# A minibinder for 5-formyltetrahydrofolate cyclo-ligase

Target, 5-formyltetrahydrofolate cyclo-ligase from Thermobrachium celere: MKSELRSKLIEVRKKLSKEDVEARSRKVVENILNWDVFNRCSVVMLYSSYRNEVDLDYIADELIRINKTVVYPKSIKETYDIVPYKVDSKSQLIKGAYGILEPISTEKIDKNLIDIILVPGVAFDKMGYRLGYGAGYYDRFLKDYKGIKVGVCYDFQIVEDVYRDDHDVKMDYLVCERGILKL

Starting binder, 68 residues: QRPLTPWQQHALDFLREDYGSILTEEDLEKFAQFVQFLDDGKEAADFAAYVSEELLELFADFIGDFAH

The predicted pose of the binder on its target:
């Protein structure tokens, strides 16, 4: 069930045109930037868009312009840890072995200092649970995170049930093209 | 035959779970080689000598998603 849902939604995401990604991401970004909860946060963790995920680059640009702290994840293969790094410019993101942009040799940020994390996923359900990419990096990272967790996705990635495990972490909000859902 | 690391084996098992209905056992063996190839510091595009363009794209997309 999870594997079929995951592979199906990844294929739908991959088939989005460049124009679709741009138009949909613009709507999602507008919803985030007009959101009072987000705008009160000072230390914001983003993700680097991979293979037609919602593109958050404009958010990074805006946060840097207004001198907020922008944080990006680096995944550690052997431990399944995410290490959050401060990024002062997108030029500090370098493509790793698997084609994902990762921060290089920048300032590590204590997880407890991050006010809000924008979380990618293959799908999210209306109860706030996330279907991830399988390695479990975010599940591990978010387990003891006390700040705000926001699932970021396209409308078609919101499903009735992701078939969560008992220990999966619930998002506090979802955001898509249609707006923000408090969970 | 170089054994897979636990992480590489996990990626292979996950590919089999999600795509096993459309991939042959030979395809899965090629994926294991692909992940080792990348971890040895080689470029994904250079693996085109061993698999079709279609399969290479699937492998590259999958491993990036899995590692993301």
């Amino acid at each position: 069930m999870k594997s079929e849902l995951r592979s199906k939604l990844i294929e739908v995401r991959k088939k989005l045109s460049k124009e679709d990604v741009e138009a949909r991401s613009r709507k999602v970004v507008e919803n985030i930037l007009n959101w009072d909860v987000f705008n009160r946060c000072s230390v914001v963790m983003l993700y680097s868009s991979y293979r037609n995920e919602v593109d958050l680059d404009y958010i990074a640009d805006e946060l840097i312009r207004i001198n907020k702290t922008v944080v990006y994840p680096k995944s550690i293969k052997e431990t399944y840890d995410i290490v959050p790094y401060k990024v002062d410019s997108k030029s500090q993101l370098i493509k790793g072995a698997y084609g994902i942009l990762e921060p290089i040799s920048t300032e590590k940020i204590d997880k407890n200092l991050i006010d809000i994390i924008l979380v990618p996923g293959v799908a999210f359900d209306k109860m706030g649970y996330r279907l991830g990419y399988g390695a479990g990096y975010y599940d591990r990272f978010l387990k003891d995170y006390k700040g705000i967790k926001v699932g970021v996705c396209y409308d078609f990635q919101i499903v009735e049930d992701v078939y969560r495990d008992d220990h999966d972490v619930k998002m506090d909000y979802l955001v898509c093209e249609r707006g923000i859902l408090k969970l | 035959q170089r054994p897979l690391t636990p992480w590489q084996q996990h990626a292979l098992d996950f590919l089999r779970e999600d795509y096993g209905s459309i991939l042959t056992e030979e395809d899965l063996e090629k994926f294991a080689q692909f992940v080792q190839f990348l971890d040895d510091g080689k470029e994904a595009a250079d693996f085109a000598a061993y698999v079709s363009e279609e399969l290479l794209e699937l492998f590259a997309d999958f491993i990036g998603d899995f590692a993301h």

The target's site combines basic residues (Arg6, Arg13, Lys14, Arg51, Lys77), tyrosines (Tyr50, Tyr80, Tyr98, Tyr133, Tyr137) and the acidic Glu53. The binder meets it with helices 1, 2 and 4 and its tail.

All structures here are computer models, and every effect on binding is predicted from them rather than measured. Each design makes substitutions in the baseline, the best binder so far, and is compared with it.

## Helix 1 and its neighbours

Problem: Does p.Glu17His/p.Asp18Trp make this binder stickier to the target?

Solution: No, it is predicted to be less sticky. His17 gains a hydrogen bond to the target's Ser3, but Trp18 only rests against Arg6, where the aspartate forms a salt bridge. The binder's Phe14 also loses contact with target Arg6 and Tyr133. Bulk seems a poor replacement for charge here.

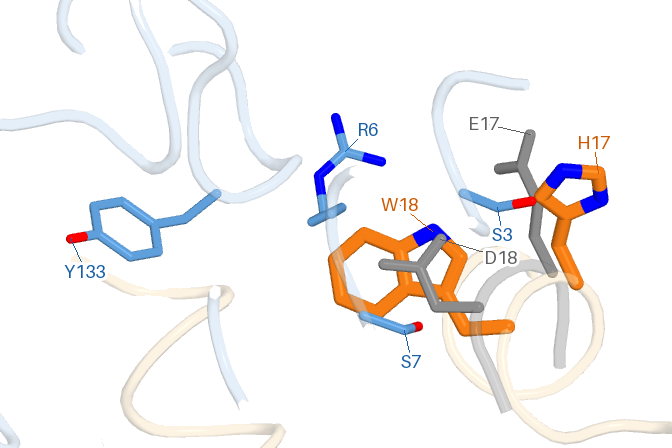
The p.Glu17His/p.Asp18Trp substitutions near target Ser3, Arg6 and Tyr133, with old side chains gray, new ones orange and target residues blue. In every panel, a dashed line is a polar contact in that particular model; some don't hold up in repeat predictions, and the text doesn't count them.

Problem: Does p.Phe14Met/p.Gly64Met damage the interface?

Solution: Yes, predicted binding suffers. Met14 only grazes target Arg6 and Gly134, which the phenylalanine lies against. Met64 reaches target Tyr50 and Tyr98, but the binder's Ala60 loses its backbone hydrogen bond to Tyr50. A side chain in place of glycine may crowd helix 4.

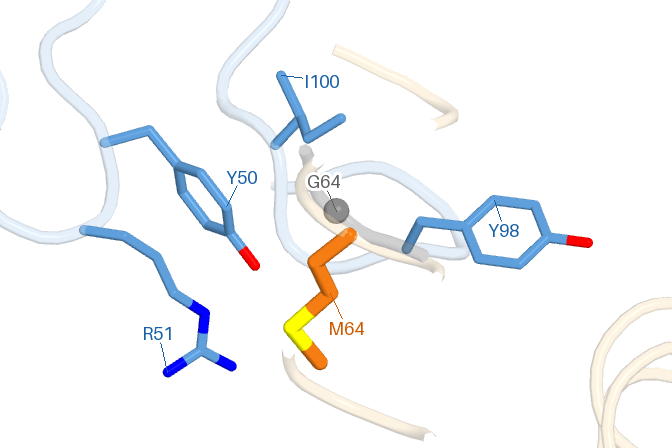
The p.Gly64Met substitution beside target Tyr50, Tyr98 and Ile100.

Problem: Is p.His10Val/p.Ala60Phe enhancing, neutral or detrimental for affinity?

Solution: Detrimental, by prediction. Valine cannot reproduce the hydrogen bond from His10 to target Tyr80 and hardly reaches the ring. Phe60 meets target Tyr98, and its backbone hydrogen bond moves from Tyr50 to Arg51. Either substitution could be responsible.

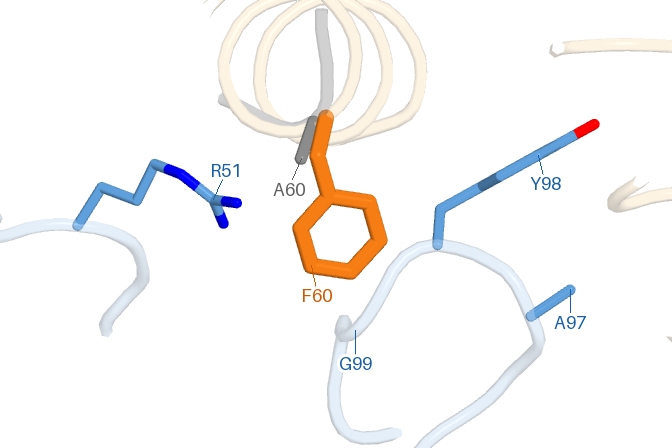
The p.Ala60Phe substitution with target Arg51, Ala97 and Tyr98.

Problem: Is the binder stickier with p.Asp18Ser/p.Asp39Ser?

Solution: No, it is modelled as less sticky. Ser18 gives up the salt bridge to target Arg6. In helix 2, Ser39 gives up the bridge to target Lys77 and the hydrogen bond to Tyr98. Serine is short and uncharged, apparently a poor partner for these basic residues.

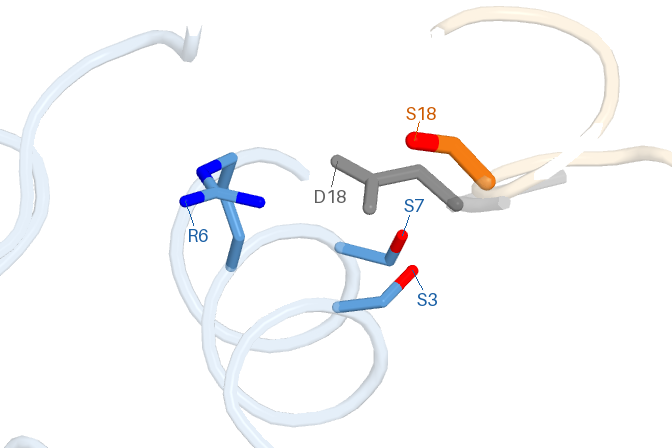
The p.Asp18Ser substitution near target Ser3, Arg6 and Ser7.

## Helix 4 and the tail

Problem: Can you tell whether p.Glu17Leu/p.Asp61Ala harms the interface?

Solution: Predicted binding holds about level, so the baseline stays. Leu17, like the glutamate, only brushes target Ser3. Ala61 still touches target Arg51 but forms no salt bridge with it or Lys14. The binder's Asp18 gains hydrogen bonds to target Ser3 and Ser7, which may compensate.

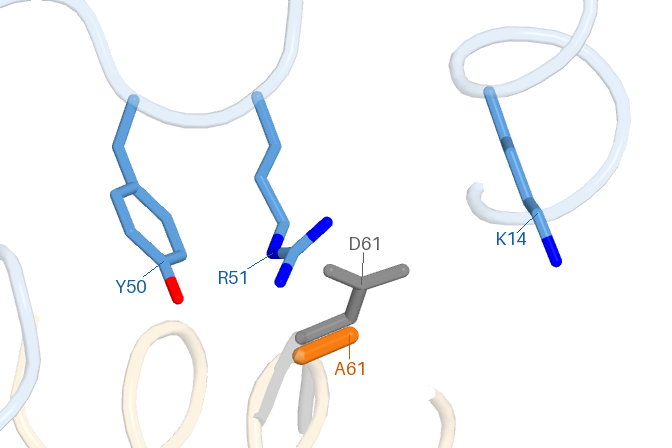
The p.Asp61Ala substitution with target Lys14, Tyr50 and Arg51.

Problem: How would you classify the effect of p.Ala67Ser/p.His68Arg on affinity?

Solution: Enhancing, in the prediction, and this design becomes the baseline. Ser67 stays against target Tyr98 and adds a backbone hydrogen bond to Ser75. Arg68 turns the histidine's hydrogen bond with target Glu53 into a salt bridge and also bonds to the backbone of Ser48. A long, positive side chain plausibly suits this acidic spot, though either substitution may contribute.

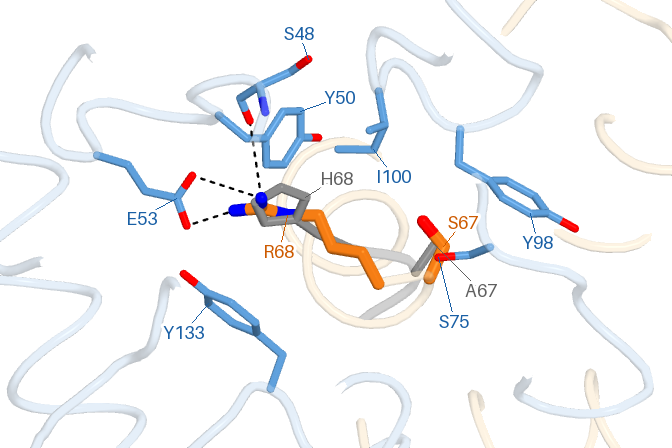
The p.Ala67Ser/p.His68Arg substitutions among target Ser48, Glu53, Ser75 and Tyr98.

Problem: Does p.Gly64Lys/p.Arg68Met make the binder stickier?

Solution: No, it is predicted to be far less sticky. Lys64 presses against target Tyr50, Tyr98, Gly99 and Ile100, while the binder's Ala60 loses its hydrogen bond to Tyr50. Met68 keeps nonpolar contact with target Ile100 but drops the links to Glu53 and Ser48. Extra packing does not appear to repay those polar losses.

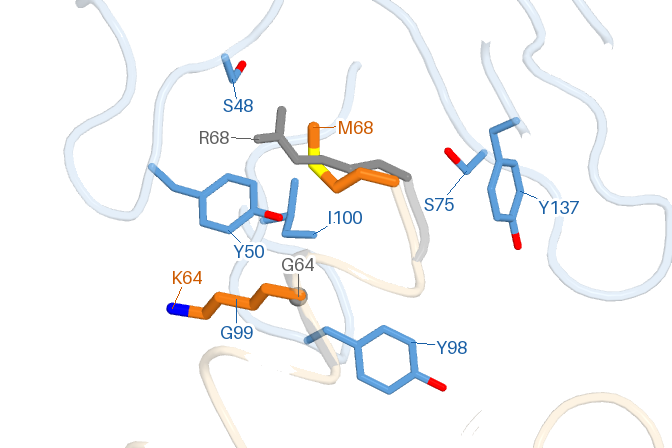
The p.Gly64Lys/p.Arg68Met substitutions with target Ser48, Tyr50, Tyr98 and Ile100.

Problem: Would p.Ala60Glu/p.Asp65Tyr damage the interface?

Solution: No, predicted binding benefits, and both substitutions enter the baseline. Asp65 forms a salt bridge with target Arg13 but sits close to the like-charged Glu53. Tyr65 removes that likely repulsion, hydrogen-bonds to Arg13 and extends the packing to Ile10 and Arg51. Glu60 keeps the backbone bond to target Tyr50, so the tyrosine is the likelier contributor. The binder's Glu57 also gains a bridge to target Lys14.

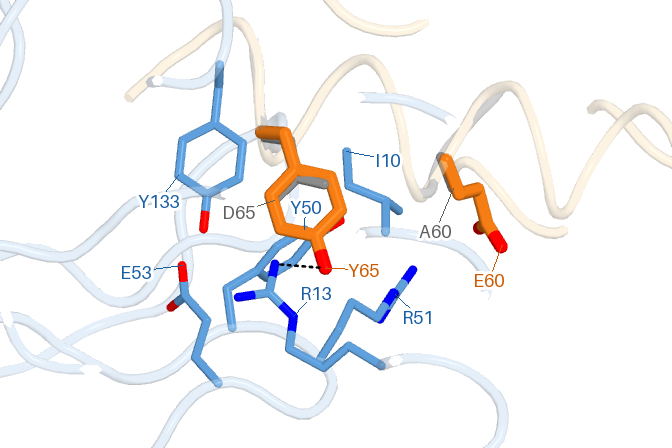
The p.Ala60Glu/p.Asp65Tyr substitutions amid target Ile10, Arg13, Tyr50, Arg51 and Glu53.

## The charged contacts of helices 2 and 4

Problem: Classify p.Asp39Asn/p.Gly64Arg: is it enhancing, neutral or detrimental?

Solution: Strongly detrimental, by prediction. The complex cannot be modelled reliably, so the new contacts are unknown. Asn39 lacks the charge that pairs with target Lys77, and Arg64 brings bulk where glycine lies near target Tyr50, Tyr98 and Ile100. Either could matter.

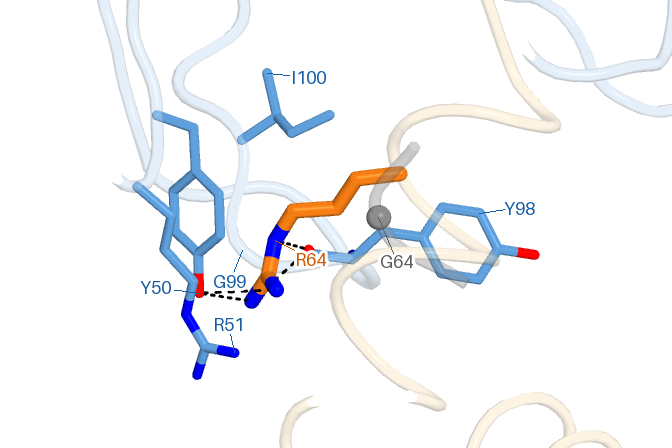
The p.Gly64Arg substitution with target Tyr50, Tyr98 and Ile100.

Problem: Will p.Glu17Thr/p.Asp39Gln give a stickier binder?

Solution: No, it is expected to be less sticky. Thr17 loses the hydrogen bond that Glu17 makes to target Ser3 in this baseline. Gln39 keeps neither the bridge to target Lys77 nor the bond to Tyr98, suggesting that polarity without charge is insufficient there.

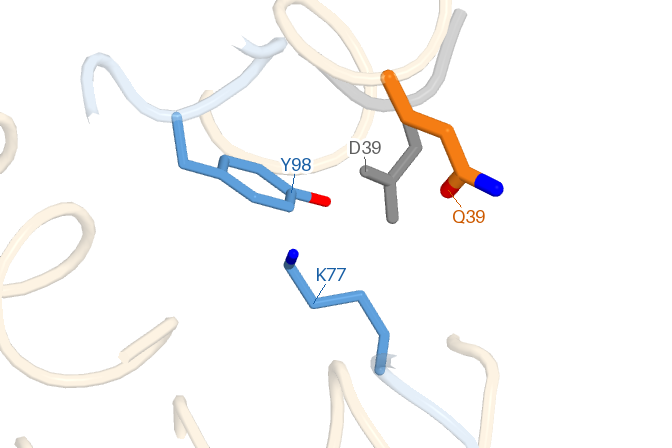
The p.Asp39Gln substitution beside target Lys77 and Tyr98.

Problem: Is the interface harmed by p.Asp39Ser/p.Glu57Lys?

Solution: Yes, computed binding suffers. Ser39 again lets go of target Lys77. Lys57 abandons the salt bridge with target Lys14 and puts a positive charge near Arg51. Both substitutions probably work against the site's basic character.

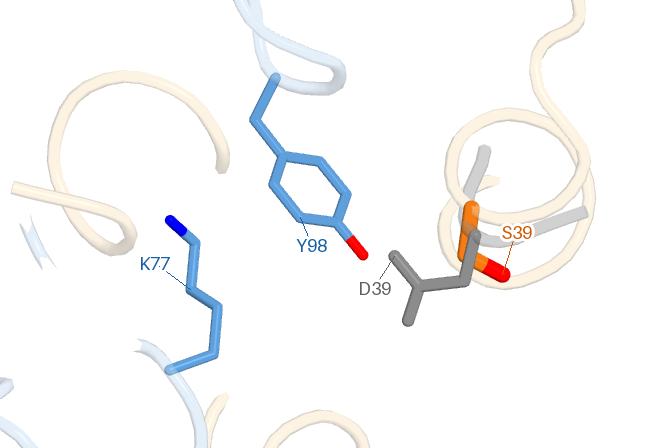
The p.Asp39Ser substitution next to target Lys77 and Tyr98.

Problem: Which describes p.Glu57Asp/p.Ile63Val: enhancing, neutral or detrimental?

Solution: Neutral for predicted affinity, and the baseline stays. Asp57 keeps the bridge to target Lys14 and adds one to Arg51, while the binder's Asp61 loses Lys14. Val63 contacts target Tyr98 as isoleucine does. These conservative changes seem mostly to redistribute contacts.

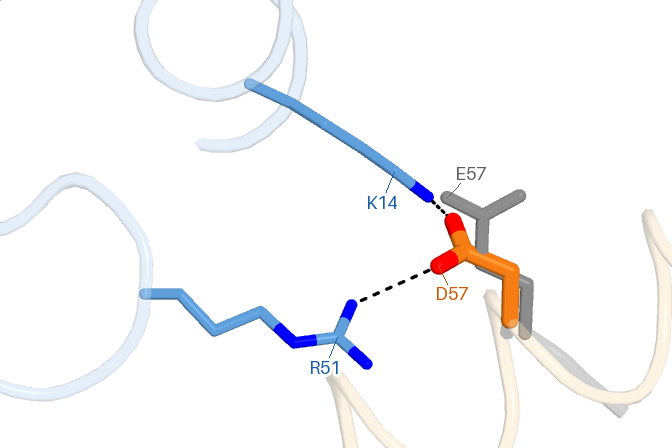
The p.Glu57Asp substitution with target Lys14 and Arg51.

Problem: Does p.Leu38Phe/p.Arg68Glu increase stickiness?

Solution: No, predicted stickiness falls sharply, and no dependable bound arrangement emerges. Glu68 would bring a negative charge to where arginine pairs with target Glu53. Phe38 enlarges a side chain already resting on target Tyr98. Repulsion and crowding are both possible explanations.

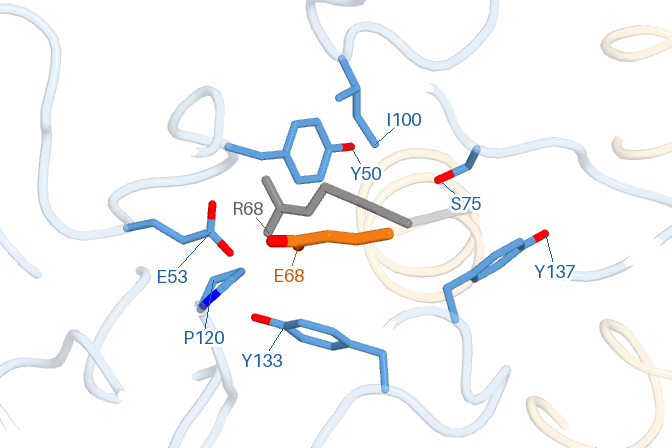
The p.Arg68Glu substitution with target Tyr50, Glu53 and Ile100.

## Around the target's tyrosines

Problem: Would you say that p.Trp7Tyr/p.Gly64Leu damages the interface?

Solution: Yes, binding is predicted to suffer. The binder's Tyr7 keeps the hydrogen bond to target Tyr137, but lacks tryptophan's contact with Tyr98 and its bond to the Lys77 backbone. Leu64 meets target Tyr50 and Gly99, while the binder's Glu17 and Asp18 lose hydrogen bonds to target Ser3. A smaller ring at 7 and added bulk at 64 may each fit less well.

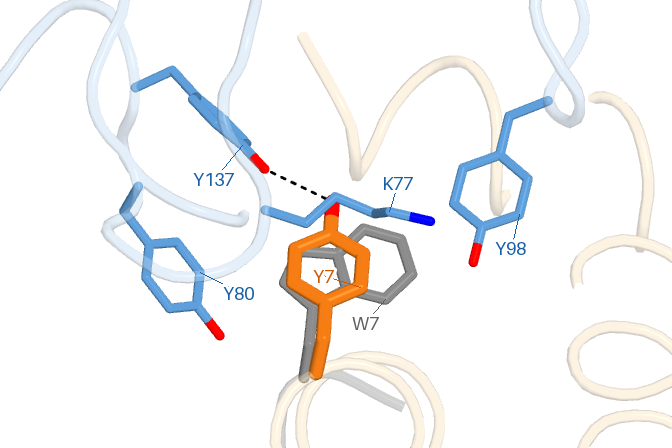
The p.Trp7Tyr substitution among target Lys77, Tyr80, Tyr98 and Tyr137.

Problem: How does p.Trp7Ser/p.Asp18Asn rate for affinity: enhancing, neutral or detrimental?

Solution: Strongly detrimental in the modelling, which cannot place the binder with confidence. Serine at binder position 7 removes the large ring lying against target Lys77, Tyr80 and Tyr98. Asn18 keeps aspartate's shape but lacks the charge that pairs with target Arg6. Their separate costs are unknown.

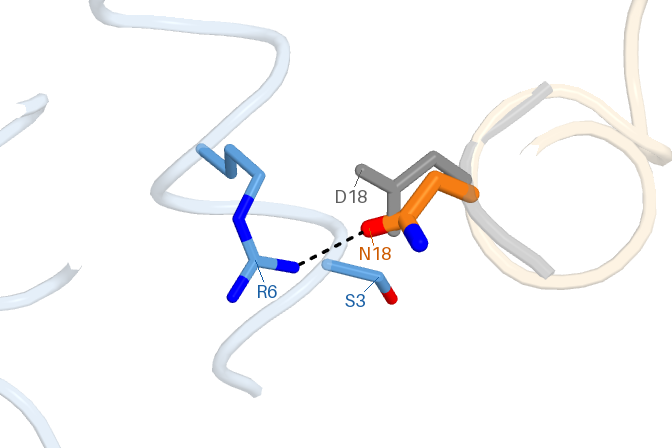
The p.Asp18Asn substitution near target Ser3 and Arg6.

Problem: Does p.Phe14Gln/p.Glu60Ser make the binder stickier?

Solution: Yes, it is predicted to be stickier and becomes the baseline. Gln14 keeps contact with target Gly134 but leaves Arg6 and Tyr133. Ser60 preserves the backbone bond to target Tyr50, and the binder's Tyr65 gains packing with target Arg13 and Glu53. These contacts do not clearly explain the improvement.

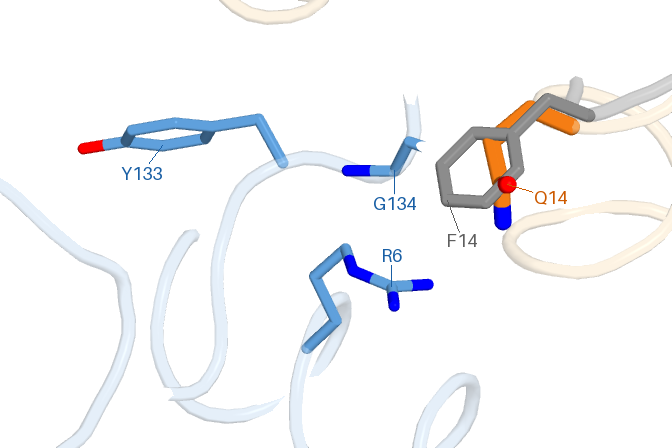
The p.Phe14Gln substitution with target Arg6, Tyr133 and Gly134.

Problem: On this baseline, does p.Gly64Lys/p.Arg68Met damage the interface?

Solution: Yes, predicted binding suffers greatly, as before. Lys64 contacts target Tyr50, Tyr98 and Ile100, and Met68 packs with Tyr50, Ile100 and Tyr133. Yet arginine's links to target Glu53 and Ser48 disappear, and the binder's Glu57 switches from target Lys14 to Arg51. Again, more packing seems not to replace the tail's polar bonds.

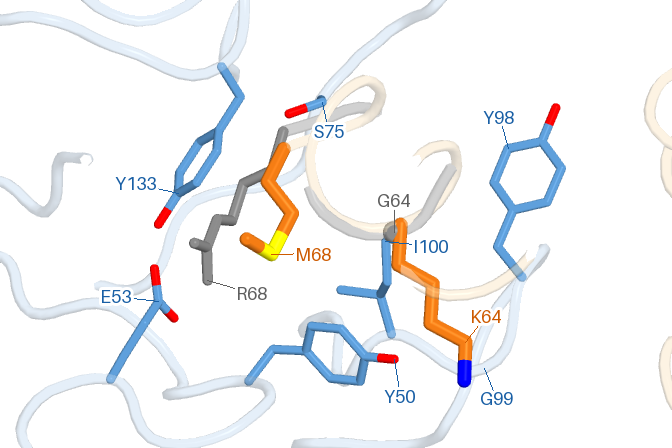
The p.Gly64Lys/p.Arg68Met substitutions beside target Tyr50, Glu53, Tyr98 and Ile100.

Problem: Classify the effect of p.Leu38Ile/p.Asp61His on affinity.

Solution: Detrimental, by prediction. Ile38 keeps target Tyr98 and adds Ala97. His61 forfeits the salt bridges to target Lys14 and Arg51, and the binder's Glu57 also leaves Lys14 for Arg51. Since the design with Ala61 holds level, lost charge alone is an incomplete explanation; histidine's bulk or isoleucine's branching may matter.

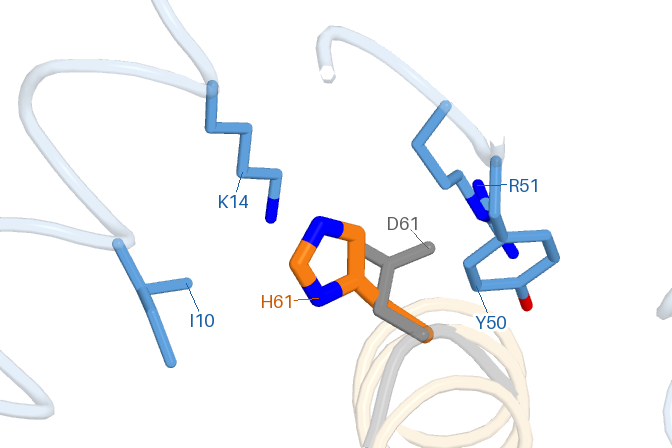
The p.Asp61His substitution with target Lys14, Tyr50 and Arg51.

## The whole interface

The best design carries p.Phe14Gln/p.Ala60Ser/p.Asp65Tyr/p.Ala67Ser/p.His68Arg. It is predicted to bind far better than the starting binder, with a confidently modelled interface.

Its sequence is: QRPLTPWQQHALDQLREDYGSILTEEDLEKFAQFVQFLDDGKEAADFAAYVSEELLELFSDFIGYFSR

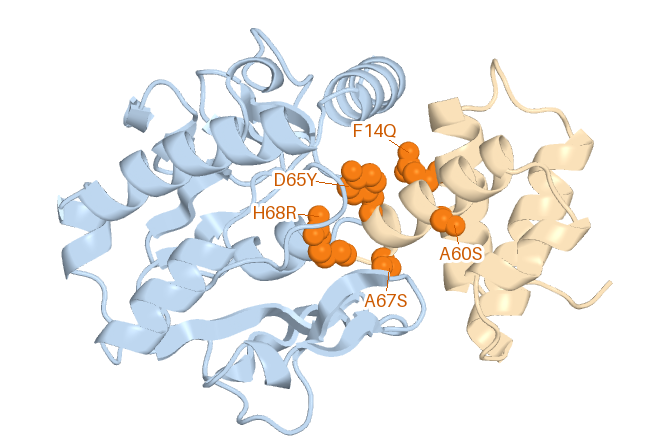
The final complex, with the target pale blue, the binder pale orange and side chains that differ from the start as orange spheres.

Because substitutions come in pairs, preferences at single positions are inferences. The predictions favor acids at binder positions 18 and 39, facing target Arg6 and Lys77, and at 57, facing Lys14. Asp61 serves the same basic patch but appears less essential. At 68 they favor arginine, which reaches target Glu53 and the Ser48 backbone.

They also favor a large aromatic at binder position 7, ideally tryptophan, among the target's tyrosines, and His10 to hydrogen-bond with target Tyr80. At 65, tyrosine offers broad packing and a bond to target Arg13 without a negative charge beside Glu53. Binder Leu38, Ile63 and Ser67 cover target Tyr98. Position 14 accepts glutamine, and position 60, which bonds through its backbone, accepts alanine, glutamate or serine.

The predictions argue against neutralizing Asp18 or Asp39, shrinking Trp7, putting a positive charge at 57 or removing it from 68. They also favor keeping Gly64: every design with a bulky side chain there is predicted to bind worse, even when it touches more of the target.